User: One tryptophan near the start of the target stands out to me, a large aromatic surface among smaller hydrophobic residues. The target is an AMP-dependent synthetase/ligase domain-containing protein from Sordariomycetes, and the binder is an 87-residue minibinder. What surrounds that tryptophan in the starting design?
Target sequence: MANEHHARVAKWQGDLLPNIIDRLARDLPDAVYGEWPVLPTSYDAGFYTVTYAQLANAVNGLAWWLIDRVGRPSVPTADTEVLAYMGPNDVRLTALMFAAAKTGYVVFLPSPRNSAAAHQALFETLRCRLLATPDPVPAPAVAALEVVKPRHLAVPGVEELLHKDYPPYVSDKVFEKARWDPLVIV
Starting binder sequence: MDDETIELRLRAGGVRVIRSESTGQPIIVLGMAWSDEQRDALDALEAEVDPDRRLRVRPPDRPIRFLEPLVELARRLARRRFRRRRR

Predicted complex (target, then binder):
Amino acid sequence: MANEHHARVAKWQGDLLPNIIDRLARDLPDAVYGEWPVLPTSYDAGFYTVTYAQLANAVNGLAWWLIDRVGRPSVPTADTEVLAYMGPNDVRLTALMFAAAKTGYVVFLPSPRNSAAAHQALFETLRCRLLATPDPVPAPAVAALEVVKPRHLAVPGVEELLHKDYPPYVSDKVFEKARWDPLVIV
Amino acid sequence: MDDETIELRLRAGGVRVIRSESTGQPIIVLGMAWSDEQRDALDALEAEVDPDRRLRVRPPDRPIRFLEPLVELARRLARRRFRRRRR
Repeated sequence: MANEHHARVAKWQGDLLPNIIDRLARDLPDAVYGEWPVLPTSYDAGFYTVTYAQLANAVNGLAWWLIDRVGRPSVPTADTEVLAYMGPNDVRLTALMFAAAKTGYVVFLPSPRNSAAAHQALFETLRCRLLATPDPVPAPAVAALEVVKPRHLAVPGVEELLHKDYPPYVSDKVFEKARWDPLVIV
Repeated sequence: MDDETIELRLRAGGVRVIRSESTGQPIIVLGMAWSDEQRDALDALEAEVDPDRRLRVRPPDRPIRFLEPLVELARRLARRRFRRRRR
């Protein structure tokens, strides 16, 4: 029973990845999605776990945060509006990726090792005018901010996203139209 | 496994790899919807590239967590810039 239910719930075929997360959060809310290190640069302080319910809630929080800060894009799917993100190894990368997908954005993850010229060229190629970071701004993101001069957004903290309750954000995307949309650009 | 083979396997699994002519860096796009076959192919690639499971935070029996290892694999390829393909 549990194996058959998990296999059915976890099915990839015929559904959008953000919808799969919402389904797993509904059907397996306490199951562990994953773990992240407590410290971004070290395993010495151990790991924190994130359940599917916690992940879906963080996704909802970031979706509303994004709409509140920059509104919903009105571009066609072929021109999905790009949101760059530069931050440490924590749950926010994953949650923002799904929150952007739900709200009509796609997350771009620029390399922290890019030269100033590489940042400028990549942001230009992707028509990317938004850069999200944690607060305080990570050192690698400063170069991108100075050269590209995008609109800067400060992403909520991990503690807030994991412990505050957010209303569901309901995406208007349908599989038949959105199946070809990008989820993340690296 | 070399970078060219990894790129070919990613493309076979439905990942798009586009080159930025101005930077030489690949632009790697993971899509919104994947077939079960595409997921299986990408899981197999990850296992071959990362046999010590350093890309994995948790065991692979979780259905969706796998995106983080694939993102990290894409970041590794992006850092290499595929310079050898431009001989």

Advisor: It is the target's W12, and the binder's W34, R39, I64 and F66 all lie against it. The binder's D36 also hydrogen-bonds through its side chain to the backbone of W12 and Q13. Beyond that patch, the binder's strand (residues 25 to 30) pairs with the target's edge at L183, V184 and V186, and its long helix crosses Y33, M97 and V186. All structures and all verdicts on binding here are calculated; none comes from an experiment.

User: Let's start with S35N/A74I. The binder's S35, in a loop, only grazes the target's W12 and Q13, while A74, on the long helix, sits against V186. What does this variant do?

Advisor: It is a poorer predicted binder than the starting design, which stays the working design. I74 still rests on V186, but N35 has no lasting contact. D36 loses its hydrogen bonds to Q13, although W34 gains contact with L17. The added bulk at 74 brings no new partner, so the contacts at the two mutated positions don't explain the drop.

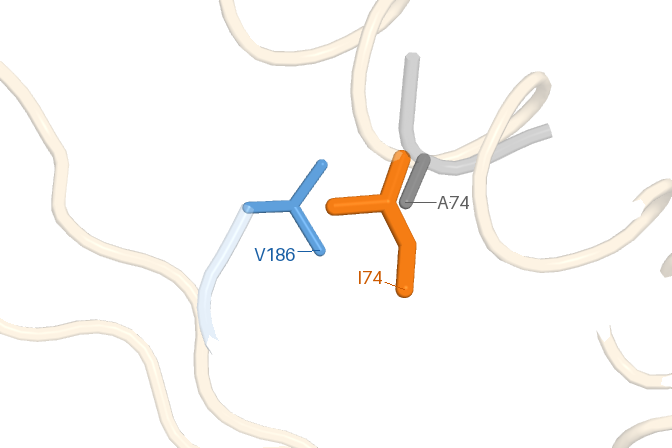
Close-up of A74I beside the target's V186, with the old side chain in gray, the new one in orange and the target in blue. Here and below, any dashes link polar atoms that lie close in one sampled model; some don't hold up in repeat predictions, and the text doesn't count them.

User: Now the strand. In V29P/L30K, the binder's V29 packs against the target's P182. L30 covers V184 and shares backbone hydrogen bonds with L183 and V184. How does that variant compare?

Advisor: Predicted affinity decreases sharply, and the working design is unchanged. The model finds no placement it can trust, so there are no new contacts to read. One likely problem is the positive charge K30 brings to a spot where L30 met the nonpolar V184, but the proline arrives with it and the two effects can't be separated.

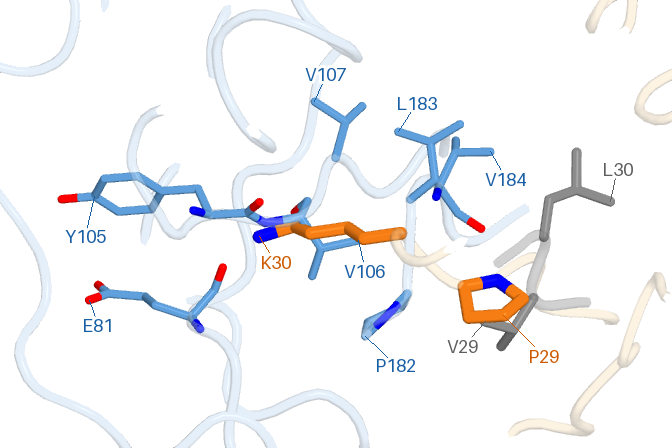
Close-up of L30K and V29P, with the variant laid onto the earlier design's pose, near the target's E81, Y105, V106, V107, P182, L183 and V184.

User: What about P26V/W34E? P26 is at the beginning of the same strand and just brushes the target's V186. W34 is in the loop after the strand, against W12.

Advisor: The predicted effect is strongly negative, and again no reliable pose emerges. The working design stands. E34 replaces a broad aromatic surface with a smaller, charged side chain, which probably suits W12 poorly. P26V may contribute too; this pair doesn't tell us.

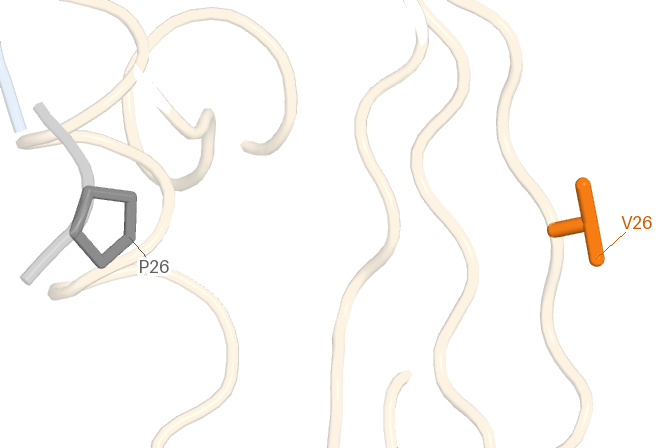
Close-up of P26V, with the variant laid onto the earlier design's pose and no target residue close enough to be drawn.

User: The next variant, L30D/W34R, returns to two of those positions. L30 still packs on V184 and pairs with the L183 and V184 backbone, and W34 still lies on W12. Does the opposite choice of charges matter?

Advisor: This variant also underperforms in silico by a wide margin, with no dependable placement, so nothing is carried forward. Position 30 has now been given a positive and a negative charge, and so has position 34, each time with a large predicted loss. The simplest inference is that charge of either sign fits these nonpolar contacts badly, though every test has involved a second mutation.

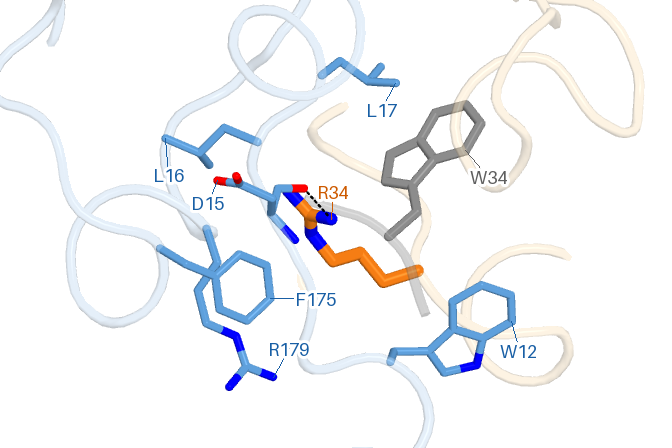
Close-up of W34R near the target's W12, D15, L16, L17, F175 and R179.

User: Then consider A33L/D36A. The small A33 sits between the target's F175 and R179. D36, at the start of the binder's second helix, uses its side chain to hold the backbone of W12 and Q13, and its own backbone also bonds to Q13.

Advisor: Predicted affinity falls a long way, and the model can't settle on a pose. The working design remains the starting one. A36 has no polar side chain with which to replace D36's hydrogen bonds, a plausible part of the loss. Whether the larger L33 also does harm remains open.

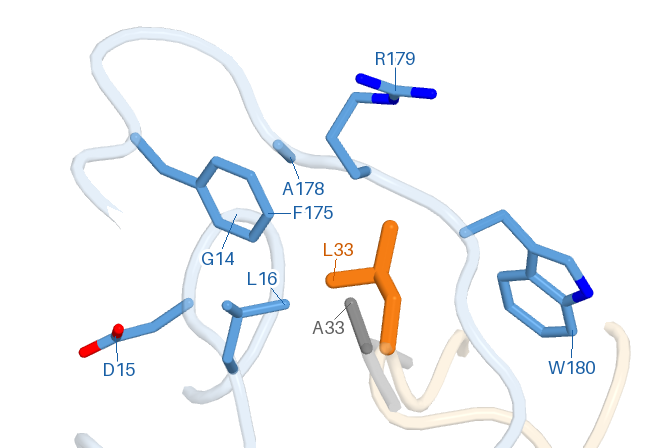
Close-up of A33L near the target's G14, D15, L16, F175, A178, R179 and W180.

User: I28V/L30I is a subtler change in the strand. I28 shares a backbone hydrogen bond with V186, and L30 has the V184 packing and backbone pairing we discussed. What follows from swapping these nonpolar side chains?

Advisor: The variant is a better predicted binder, so V28 and I30 both enter the working design. V28 keeps the backbone bond to V186, and I30 keeps its pairing with L183 and V184 as well as its packing on V184. Since those contacts look the same as before, they don't explain the gain, and neither mutation can claim it alone.

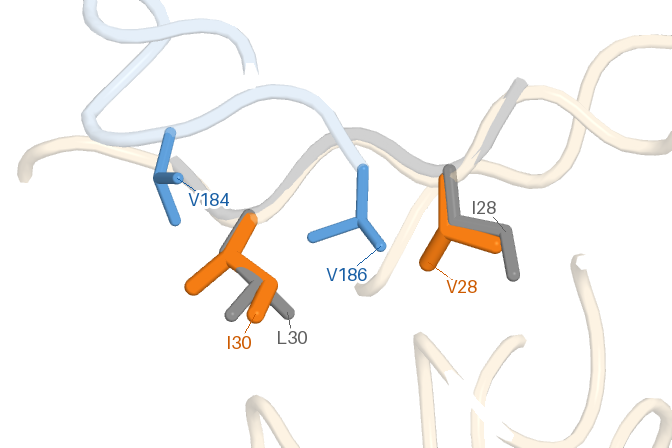
Close-up of L30I and I28V beside the target's V184 and V186.

User: On that new background, M32Q/W34L changes the loop. M32 reaches the target's L16, P18, A101, D181 and L183 and has backbone hydrogen bonds with L17 and D181. W34 touches both W12 and L17. What happens?

Advisor: It underperforms the working design by a large margin in the predictions, so M32 and W34 stay. Q32 keeps the backbone bonds and adds a side-chain hydrogen bond to the backbone of P182, but loses L16 and P18. L34 still meets L17 yet no longer touches W12. A likely factor is that leucine is nonpolar but lacks tryptophan's aromatic surface. The share due to M32Q is unknown.

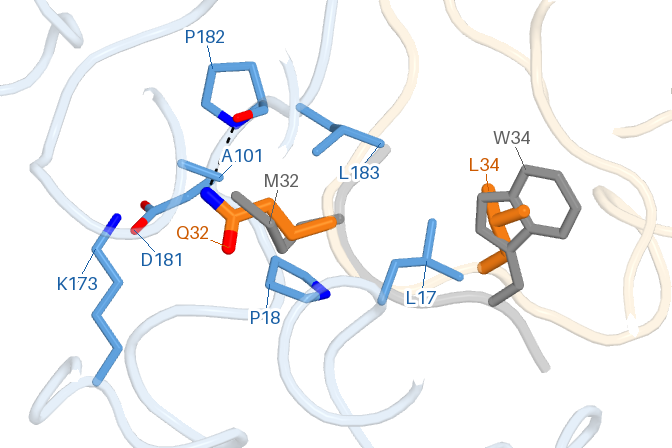
Close-up of M32Q and W34L near the target's L17, P18, A101, K173, D181, P182 and L183.

User: Next is T23V/R79I. T23, in a loop before the strand, packs on the target's A118. R79, far along the long helix, lies against R113, which has the same charge. Is relieving that pairing worthwhile?

Advisor: The predicted effect is close to neutral, and the working design is kept. V23 moves its contact to L122 and T125, while I79 still rests on R113. The binder's V71 also gains contact with L109 and V186. Removing the like charge brings no visible net benefit in this pair, and the contacts don't say why.

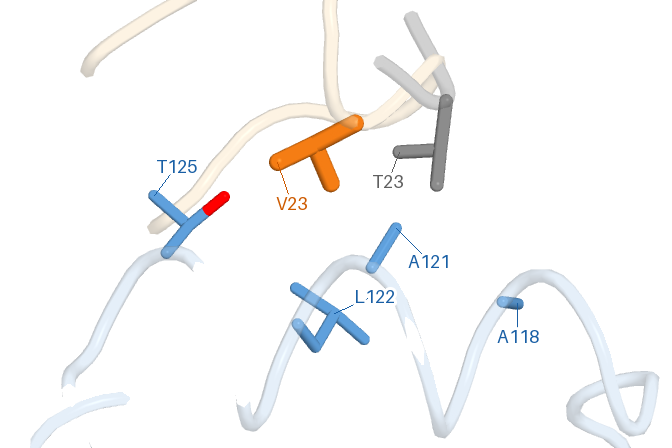
Close-up of T23V near the target's A118, A121, L122 and T125.

User: A33L comes back in A33L/D36Q. A33 still packs on F175 and R179, and D36 has its backbone hydrogen bond to Q13. Does a polar replacement at 36 rescue the pair?

Advisor: No, predicted affinity again decreases strongly, and both original residues stay. This time there is a pose to inspect: L33 remains against F175 and R179, but Q36 only skims Q13. Glutamine, like alanine, lacks aspartate's negative charge, which may be what position 36 needs. Because A33L is present in both variants, that remains a suspicion.

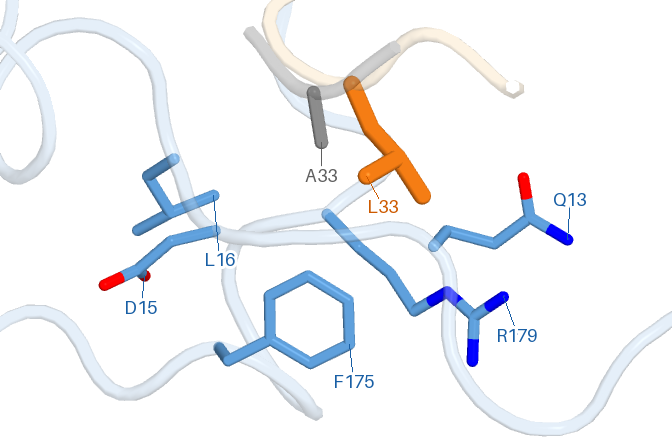
Close-up of A33L near the target's Q13, D15, L16, F175 and R179.

User: What does R62D/F82R do? R62, in the loop before the long helix, packs on the target's L28 and Y52. F82, near the helix's far end, has only a passing contact with A118.

Advisor: It outperforms the working design in silico, so D62 and R82 are carried forward with V28 and I30. D62 gives up L28 and Y52 for light contact with W12, I20 and L24, and R82 has no stable partner. Nearby, P63 gains I20 while I64 loses W12. F82 had little contact to lose, so a charged residue may be tolerated there, but the contacts don't account for the improvement.

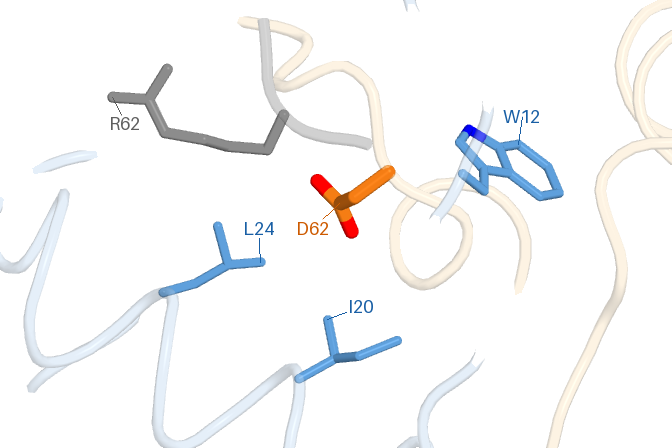
Close-up of R62D near the target's W12, I20 and L24, with the old binder laid onto the new pose.

User: With those four mutations in place, take Q25E/E68D. Q25 lightly touches N114, A118 and L122. E68, on the long helix, hydrogen-bonds to the target's Y33 and T94 and packs on Y33. Is the shorter acid enough?

Advisor: Apparently not: the variant is a far poorer predicted binder, and the working design keeps Q25 and E68. D68 only grazes T94, and both hydrogen bonds are gone. Aspartate has the same charge as glutamate but a shorter side chain, so lost reach is a reasonable inference. E25 still brushes A118 and L122, and its own effect can't be isolated.

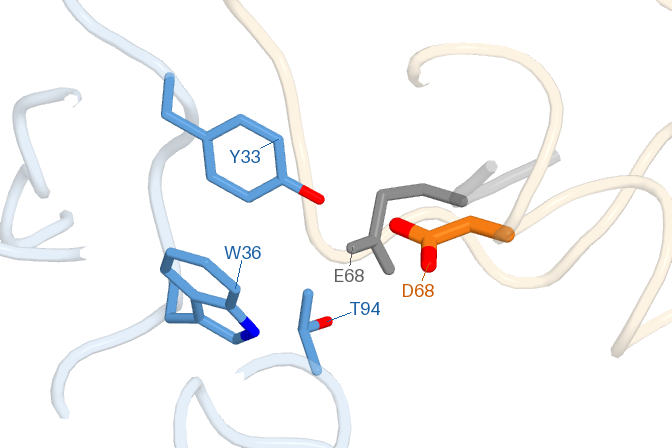
Close-up of E68D near the target's Y33, W36 and T94.

User: E68D also appears in D61R/E68D. D61, in the loop before the long helix, lightly touches V9 and W12, and E68 has the same bonds to Y33 and T94. What does this combination give?

Advisor: Another large predicted loss, so neither mutation is retained. The binder shifts on the target: R61 now brushes V32 and Y33, and D68 has no lasting contact at all. P63 and I64 both lose I20, and L67 loses F98. The shorter reach of D68 fits this result too, though D61R may also matter.

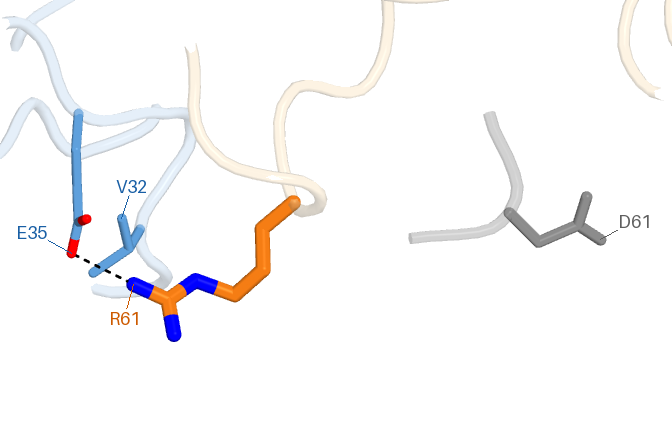
Close-up of D61R near the target's V32 and E35, with the old binder laid onto the new pose.

User: Now A33P/R79A. A33 is still tucked against F175 and R179, and R79 still packs on R113.

Advisor: The predicted effect is strongly negative, with no trustworthy pose, and the working design is unchanged. Proline, like leucine, is larger than alanine, so limited room at 33 is a possible reason. R79A is the other candidate, and nothing here separates them.

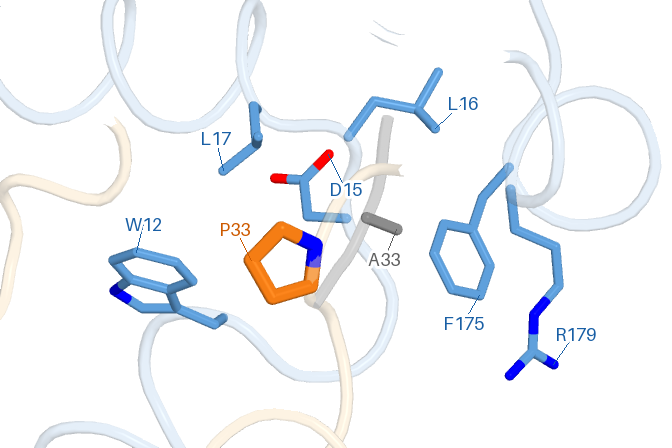
Close-up of A33P near the target's W12, D15, L16, L17, F175 and R179.

User: V28I/P63M restores the original isoleucine at 28, where V28 has its backbone bond with V186. It also replaces P63, which packs on W12, L17 and I20 at the start of the long helix. Where does it land?

Advisor: It is a poorer predicted binder, though not among the drastic losses, and V28 and P63 stay. I28 keeps the backbone bond. M63 merely skims W12 and loses L17 and I20, while V71 loses M97. The lost packing at 63 probably contributes, which suggests that being nonpolar isn't sufficient there. Returning to I28 could also play a part.

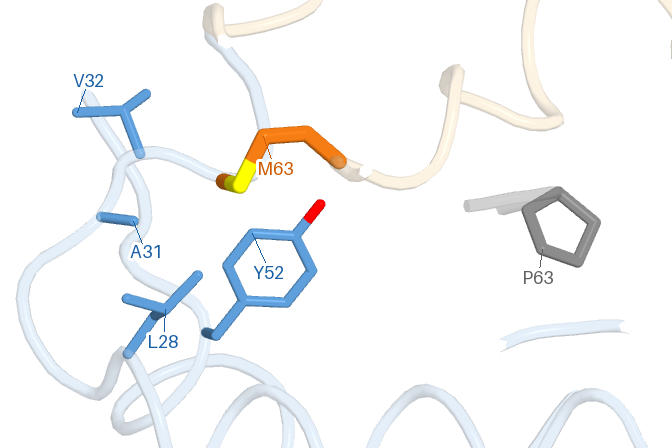
Close-up of P63M near the target's L28, A31, V32 and Y52, with the old binder laid onto the new pose.

User: And D61S/R75N? D61 has its light contacts with V9 and W12, and R75, on the long helix, packs on V186.

Advisor: Predicted affinity drops steeply, so D61 and R75 remain. The pose shifts, S61 finds no stable partner and N75 barely reaches V186. Elsewhere, E68 loses its hydrogen bond to Y33 and L67 loses F98. Asparagine is shorter than arginine, so weaker cover over V186 is a plausible factor, but D61S may be just as important.

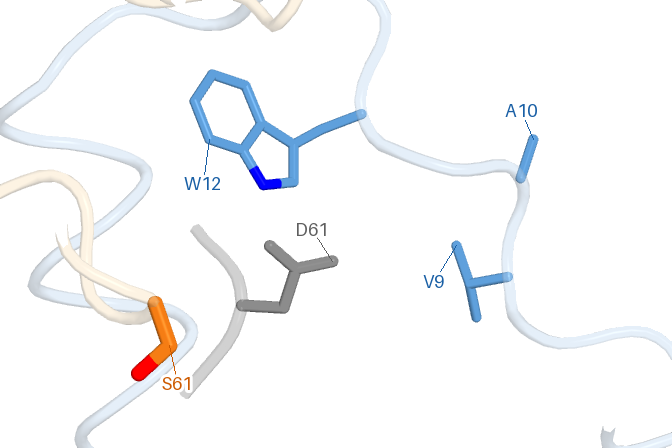
Close-up of D61S near the target's V9, A10 and W12.

User: So which design comes out on top, and how does it differ from the start?

Advisor: The best is the variant that added R62D/F82R to I28V/L30I. It is a better predicted binder than the starting design, with a confidently modelled interface, but whether it binds in reality is unknown.
Final binder sequence: MDDETIELRLRAGGVRVIRSESTGQPIVVIGMAWSDEQRDALDALEAEVDPDRRLRVRPPDDPIRFLEPLVELARRLARRRRRRRRR

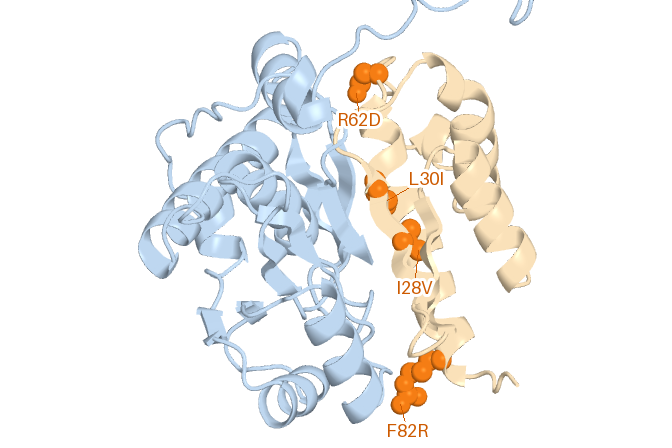
The whole final complex, with the target in pale blue, the binder in pale orange and the side chains that differ from the start as orange spheres.

User: What does this target want from a binder, then?

Advisor: The predictions favor a nonpolar strand along the target's edge. Position 30 should hold a side chain such as I or L over V184, and position 28 a V or I, with backbone pairing to L183, V184 and V186. The I28V/L30I pair is favored, but K or D at 30 appears only in variants with large predicted losses.

In the loop, keep M32 over L16, P18, A101, D181 and L183, and keep an aromatic W34 by W12 and L17. E, R and L at 34 all accompany steep losses, always with a partner mutation. A small A33 beside F175 and R179 and an acidic D36 near W12 and Q13 are also the safer choices, with the same caution.

On the long helix, P63 packs well on W12, L17 and I20, and I64, F66 and L67 extend the nonpolar surface. E68 deserves special care: both variants with the shorter D lose its hydrogen bonds to Y33 and T94 and score far worse. Just before the helix, D61 is best left acidic, since R and S both come with large losses, while D62 belongs to a favored pair.

Farther along, R75 covers V186, and A74 is better left small until I74 is tested alone. Position 79 is unsettled: I is neutral alongside T23V, while A appears in a poor pair. R82 makes no lasting contact, so it isn't a proven anchor. Above all, avoid putting charge into the nonpolar strand contacts or trading away the aromatic surface near W12, and test the paired mutations singly before trusting any one of them.